Interviewer: A tryptophan on a helix marks this site on a Bacteroides protein containing an IS110-like transposase N-terminal domain.

The target sequence is: MRIVCGLDVHKDSVFVCILNEKGEKFEAKYGVLTPELEELHQLLLTHEVKEVTMESTSIYWYPIWRILSDIECLKLVNPLLHQAASRQKK

The starting nanobody is: QVQLQESGGGSVQAGGSLRLSCVASGSTSGILAMDWYRQAPGKQRELVAGIIIGGVTIYGDFVKGRFTISRDNAKNTVYLQMDSLKPEDTAVYYCAAFWVDEDGVLKRYWGHGTQVTVSS

Folding the sequences together gives this model.
């Protein structure tokens, strides 16, 4: 069964939606401190999530990515925006 | 593909300093962040420092201001300046790159590691 996860990453919180092929969904909200991000990681392992798409403003994706680096397919929405912002700084 | 090569490791007495370098080559335009990790014998690998290409930095709790990460954009090089070294800092230090393709797929690349040994 295919299980996909969307993350909506903000400065102080991460909104999680896990959805399967039957249309069943699980929603949760986590803080961004390490213990809560570890709980998020465990949630994804428990649900056997292998595909995660992350939407983030600014640099708030960075700590999330580090915690989730073992996920098979992790994507960041609009990667060119993040790359362009990085190139502005010399 | 991205390749990472560390350098600057070695032996130093406690209280001394070392500067590690990590040079990235290959498809480097996709790199969003670079980290330093370390692993001592019998211990788990732990984050030392990280830098987003835009300049934001983070540090592991044990660093307490002793280490500084920096980046030279022109050379695709990240540095770790390690000051006030302690015997507890003895470990293999690894560079890692967080890379993204045009479709948003994220990948992580590792260097081979460089040994740092701090004697009392």

How do they meet?

Designer: Every structure and outcome here is predicted, with no binding measurements behind it. Numbering runs sequentially along each chain, without an antibody scheme. The binder's CDR1 and CDR2 surround target Y62, while CDR3 covers the tryptophan, W65, and hydrogen-bonds to the target strand at L74 and L76.

Interviewer: The start is our incumbent, the design to beat. What do the binder substitutions S29Y and G104A do?

Designer: The variant ranks lower. Binder S29 only grazes target Q83 and R87, while G104 bonds backbone to backbone with target L76. The variant has no reliable placement, so the cause stays open.

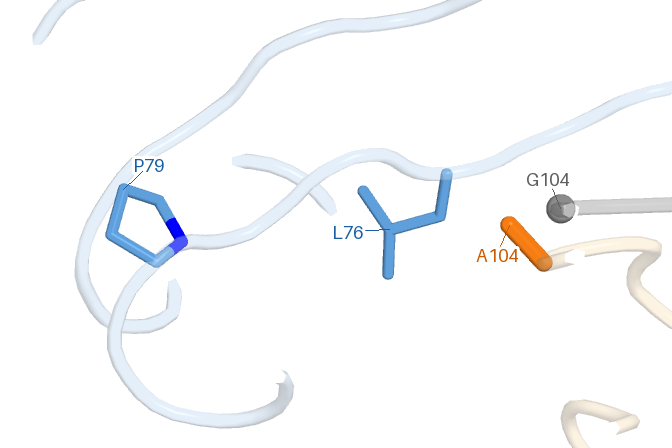
G104A near target L76 and P79, with the old side chain gray, the new orange and target residues blue. These views use one predicted model apiece and draw its polar contacts as dashes; the discussion ignores those that don't recur across predictions.

Interviewer: And F98Y with G104I?

Designer: They are expected to hurt. Binder F98 lies against target W65 and R66. Tyrosine adds a hydroxyl there, and isoleucine puts a branch beside the backbone bond to target L76, but the new contacts are uncertain.

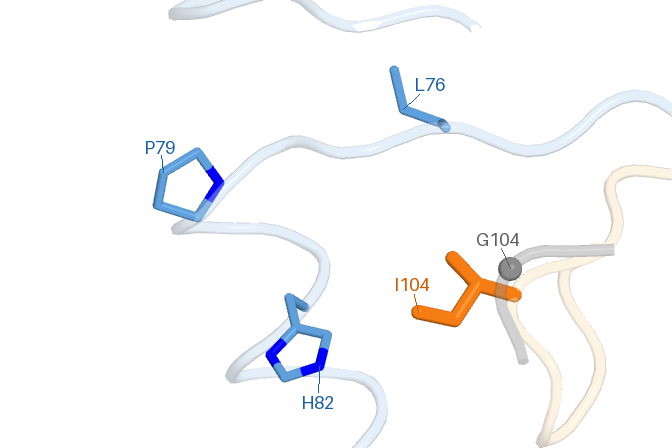
G104I beside target L76, P79 and H82.

Interviewer: What about L106F and R108S?

Designer: That variant ranks far lower. Binder L106 nestles between target W65 and the strand, and R108 hydrogen-bonds to target S69. A ring may fit poorly and serine may fall short, though no dependable structure shows either.

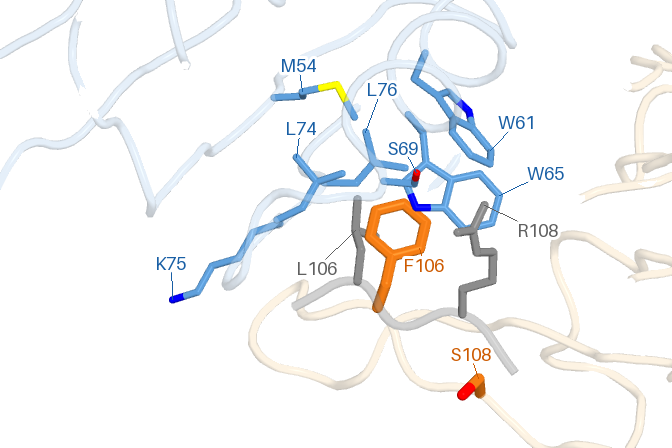
L106F and R108S among target W65, S69, L74 and L76.

Interviewer: G30Y together with I51M?

Designer: It comes out behind in the prediction. The original residues merely brush target Q83 and Y62, respectively, and with the variant's position unresolved, contacts don't explain the loss.

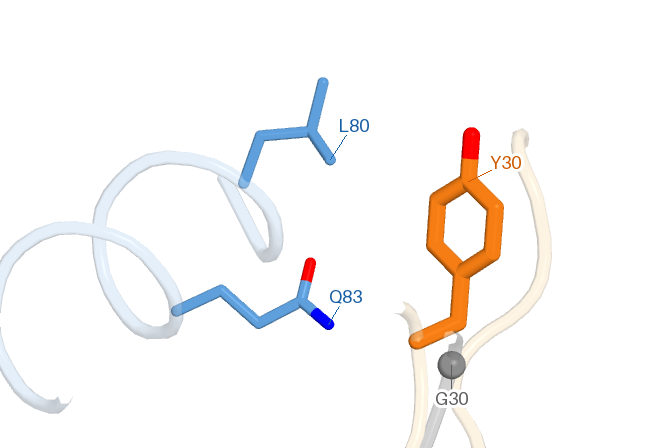
G30Y near target L80 and Q83.

Interviewer: How do S29L and L106Y fare?

Designer: They are predicted to destabilize the complex greatly. Binder S29 is peripheral, so I suspect tyrosine disrupts the leucine's fit against target W65, L74 and L76. The new arrangement is uncertain.

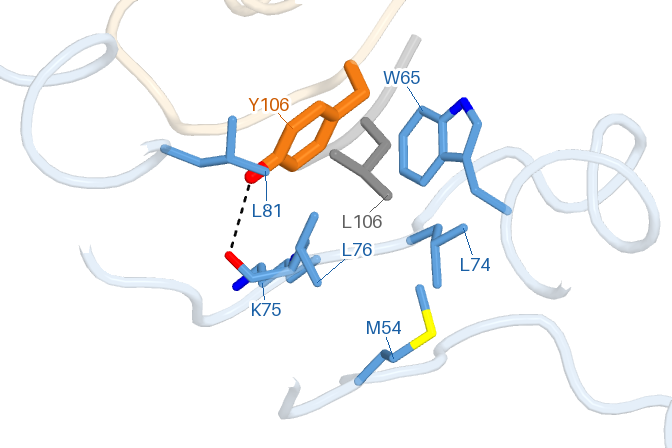
L106Y among target M54, W65, L74 and L76.

Interviewer: Take W99R with L106I.

Designer: This pair ranks lower, without a trustworthy pose. Binder W99 hardly reaches target W65, whereas L106 rests against it. Moving the leucine's branch toward the backbone may spoil that fit, though the added charge could also matter.

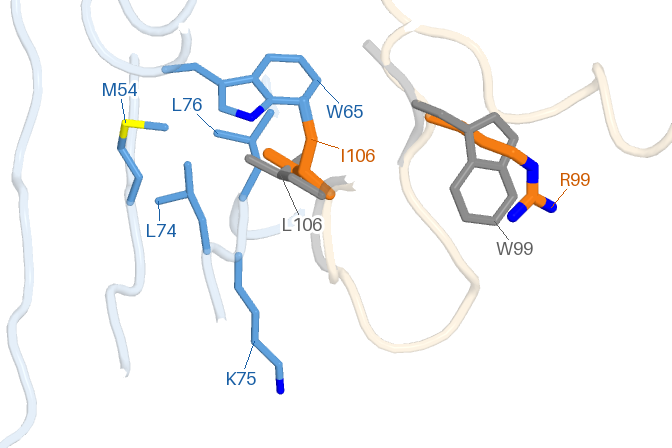
L106I and W99R with target W65, L74 and L76.

Interviewer: What about F98A and W99H?

Designer: The variant ranks far higher and becomes the incumbent. Binder F98 meets target W65 and R66; A98 meets W61 and W65, while H99 holds no lasting contact. Binder R108 trades its bond to target S69 for packing and a backbone bond at W65. Binder L32 leaves target W65, and L106 leaves target K75. Removing the phenyl ring may let CDR3 settle around the tryptophan, but neither substitution is tested alone.

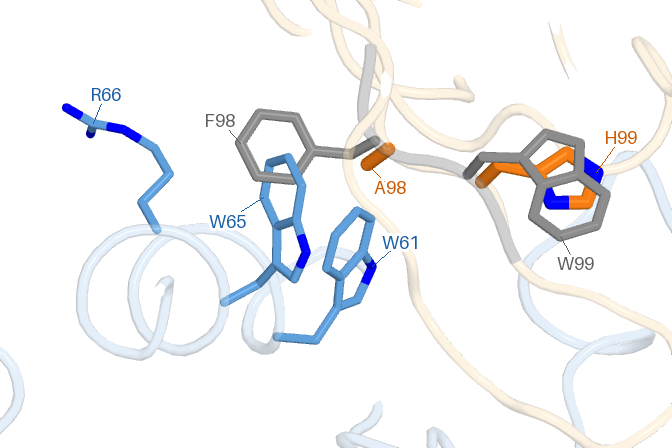
F98A and W99H beside target W61, W65 and R66.

Interviewer: On that background, V100Q and G104Y?

Designer: They come out ahead in the prediction, and both carry forward. Binder 100, a valine against target P79 and Q83, now bonds through glutamine to the backbone of target L76. Y104 keeps its own backbone bond and adds packing against target H82. Binder I53 gains target L81 and L106 gains W61, while binder L32 loses target H82 and A98 loses W61. A fuller grip around the strand plausibly outweighs those losses.

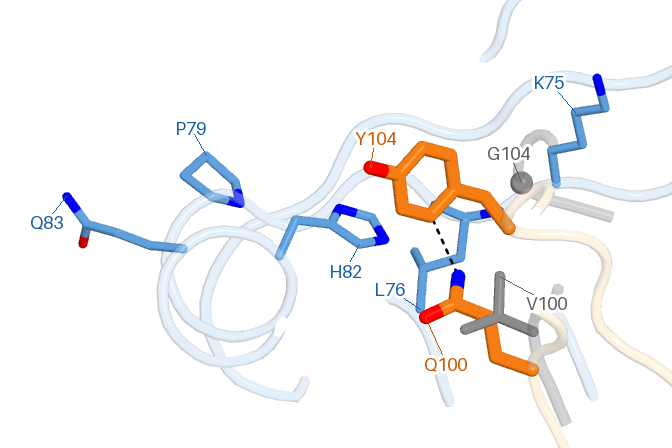
G104Y and V100Q with target L76, P79, H82 and Q83.

Interviewer: And Y104G with L106I?

Designer: These are expected to hurt badly. The backbone bonds survive, but glycine gives up target H82, isoleucine stops packing against target L74, and binder I53 leaves target L81. Backbone pairing apparently needs side-chain support.

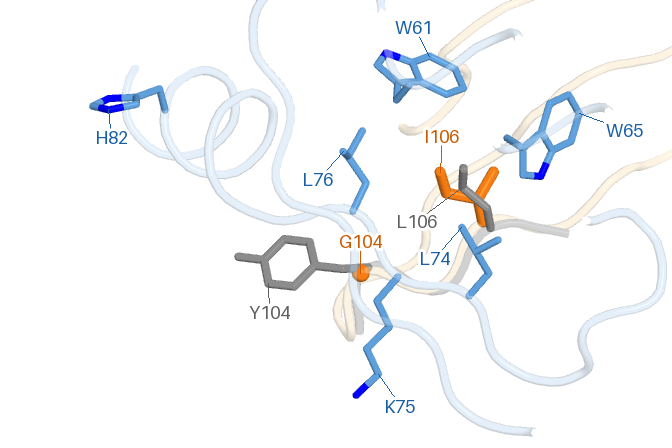
L106I and Y104G near target W65, L74, L76 and H82.

Interviewer: How about A33T and Y104F?

Designer: They rank about level, so the incumbent stays. Binder T33 keeps target Y62 and adds W61. Phenylalanine preserves the contacts with target L76 and H82, suggesting the hydroxyl is dispensable.

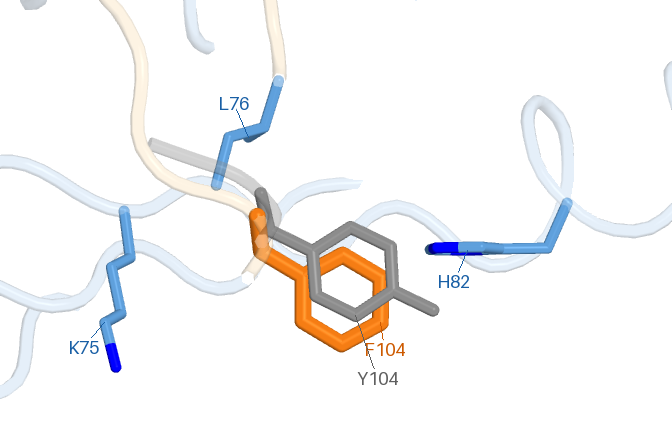
Y104F beside target K75, L76 and H82.

Interviewer: D103W plus L106W?

Designer: The prediction puts it far behind, with no settled placement. Binder D103 only skims target K75, but L106 fits among target W61, W65, L74 and L76, where an indole is probably too bulky.

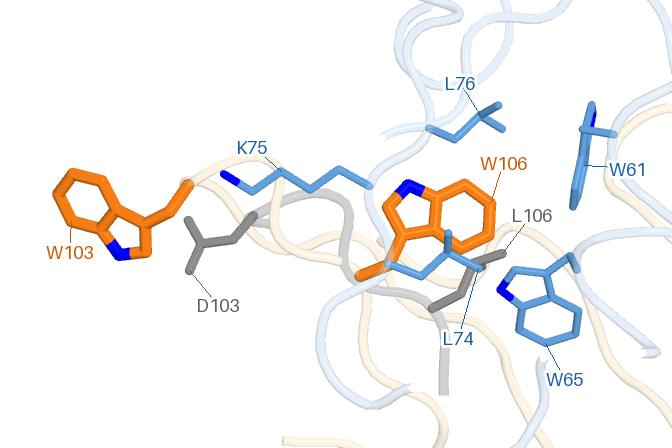
L106W and D103W with target W61, W65, L74, K75 and L76.

Interviewer: What do D35Q and R108K do?

Designer: They are predicted to destabilize the complex sharply. Binder Q35 still touches target Y62 but loses aspartate's hydrogen bond, while lysine, like arginine, lies against target W65. A carboxylate is a good partner for a tyrosine hydroxyl, so that lost bond is my suspect.

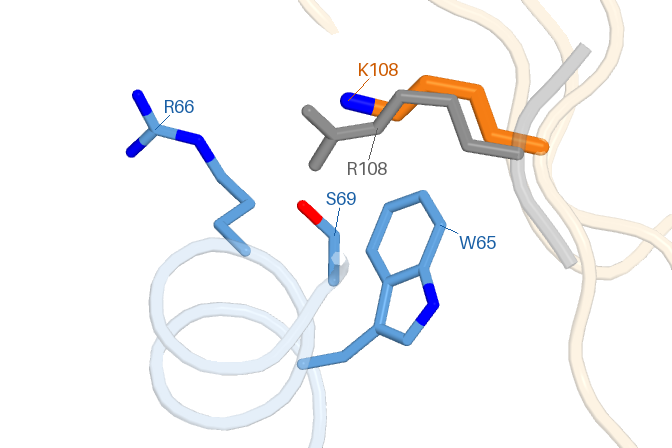
R108K near target W65, R66 and S69.

Interviewer: Consider L32S with D103G.

Designer: It ranks lower, although binder R108 gains a bond to the backbone of target S69. Binder 32 still meets target W61 and L81, and 103 remains marginal. Serine may cover those hydrophobic residues poorly, or glycine may loosen the loop.

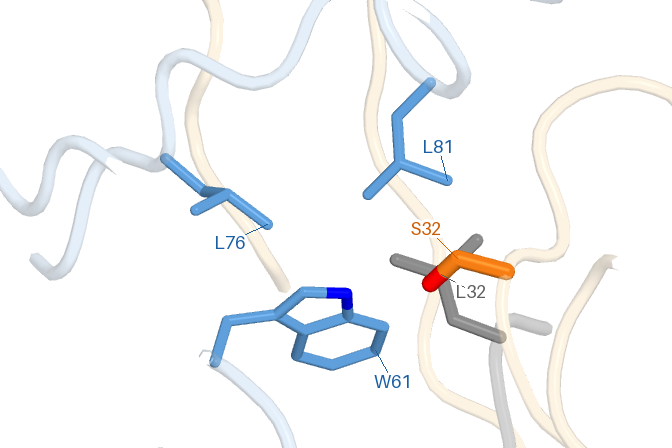
L32S among target W61, L76 and L81.

Interviewer: And E102Q with Y104R?

Designer: The prediction is essentially a tie, and neither is kept. Binder 102 lets go of target K89. R104 retains the backbone bond and the packing against target H82, and also hydrogen-bonds to that histidine, so an aromatic ring seems optional.

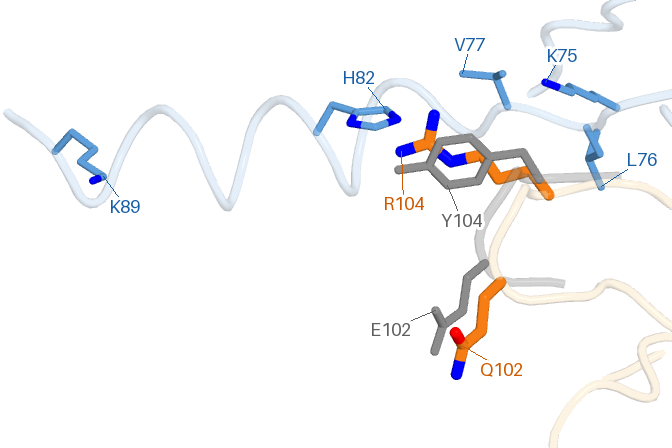
Y104R and E102Q with target L76, H82 and K89.

Interviewer: What about I58V and H99W?

Designer: They are expected to help, and this variant becomes the incumbent. The shorter binder V58 still rests on target Y62, and the restored tryptophan, like histidine, has no persistent contact. Target W61 now meets binder A98 instead of L106. These shifts don't clearly explain the gain.

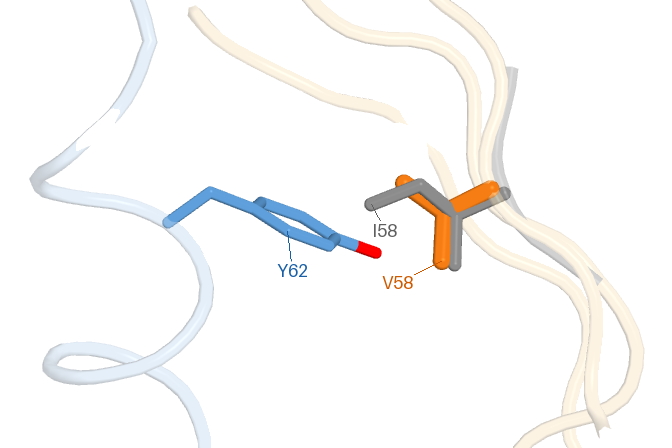
I58V beside target Y62.

Interviewer: G50Y with I52E?

Designer: That ranks far lower. Binder Y50 presses against target Y62, which glycine scarcely reaches, while E52 keeps target I59 but loses Y62. Binder V58, L32 and L106 lose packing with target Y62, L81 and L74, respectively. Bulk and charge probably disturb a close hydrophobic fit.

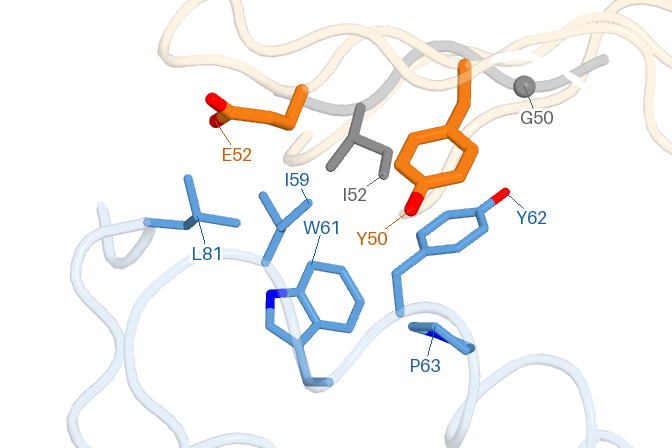
I52E and G50Y near target I59, W61 and Y62.

Interviewer: How do A33G and V56L fare?

Designer: They come out far behind in the prediction. Without its methyl, binder 33 nearly loses target Y62, while leucine keeps valine's contact with target I59. Binder Y104 shifts from target H82 to L81. The methyl may matter, though the larger leucine could share the blame.

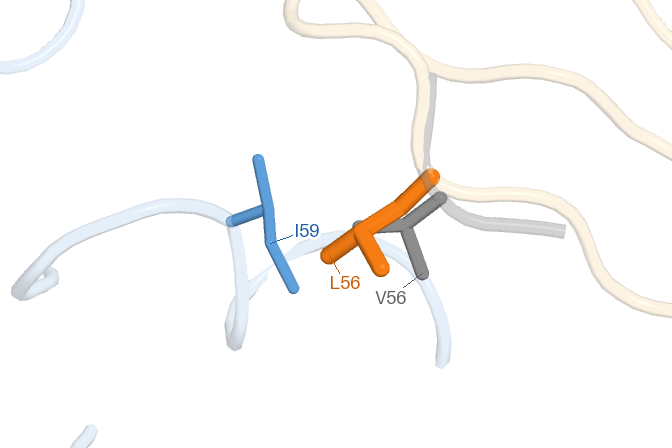
V56L beside target I59.

Interviewer: And I53F with D103S?

Designer: The pair is expected to hurt. Binder 53 switches from target L81 to R87, binder L32 also loses L81, and 103 still just grazes target K75. Uncovering that hydrophobic leucine is a plausible cost.

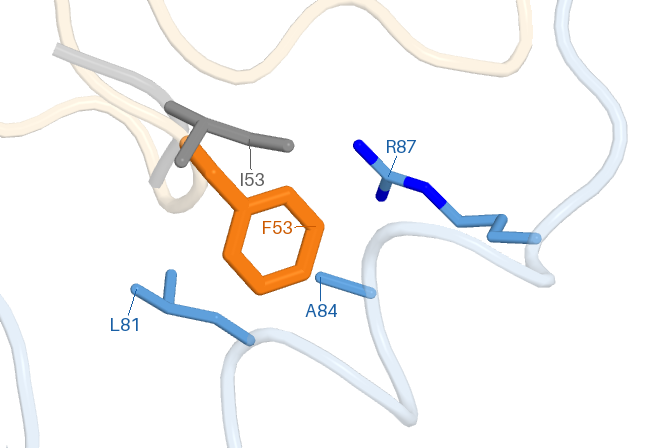
I53F with target L81, A84 and R87.

Interviewer: Which variant ranks highest overall?

Designer: The one carrying I58V, F98A, V100Q and G104Y, with W99 restored. It ranks far higher than the start, and its predicted interface is confident.

Its sequence is: QVQLQESGGGSVQAGGSLRLSCVASGSTSGILAMDWYRQAPGKQRELVAGIIIGGVTVYGDFVKGRFTISRDNAKNTVYLQMDSLKPEDTAVYYCAAAWQDEDYVLKRYWGHGTQVTVSS

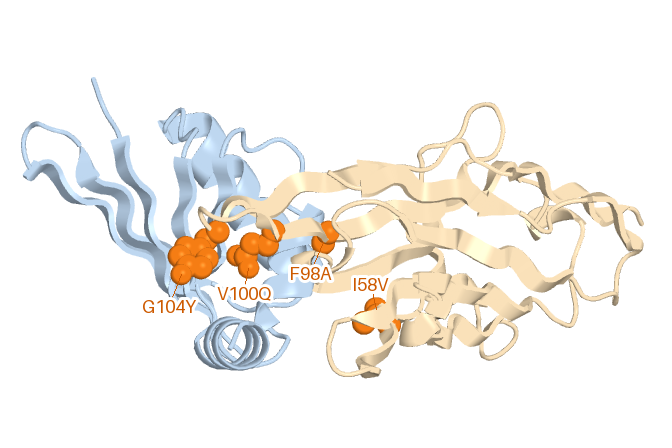
The whole final complex, with the target pale blue, the binder pale orange and side chains that differ from the start as orange spheres.

Interviewer: What does this target want from a binder?

Designer: Around target W61 and W65, the predictions favor a small residue at binder 98, leucine at 106 and arginine at 108. Along the target strand, they favor backbone bonds from binder 104 and 106, supported by the amide of Q100. Binder 104 should reach target H82, as tyrosine, phenylalanine and arginine all do.

Target Y62 and I59 suit compact hydrophobic binder residues, A33, I52, V56 and V58, with D35 hydrogen-bonding to the tyrosine. Binder L32 and I53 cover target L81.

Because the substitutions come in pairs, individual preferences are inferences. With that caution, the predictions argue against aromatics or isoleucine at binder 106, bulk at 50 combined with charge at 52, trimming 32 or 33, phenylalanine at 53, and giving up the carboxylate at 35.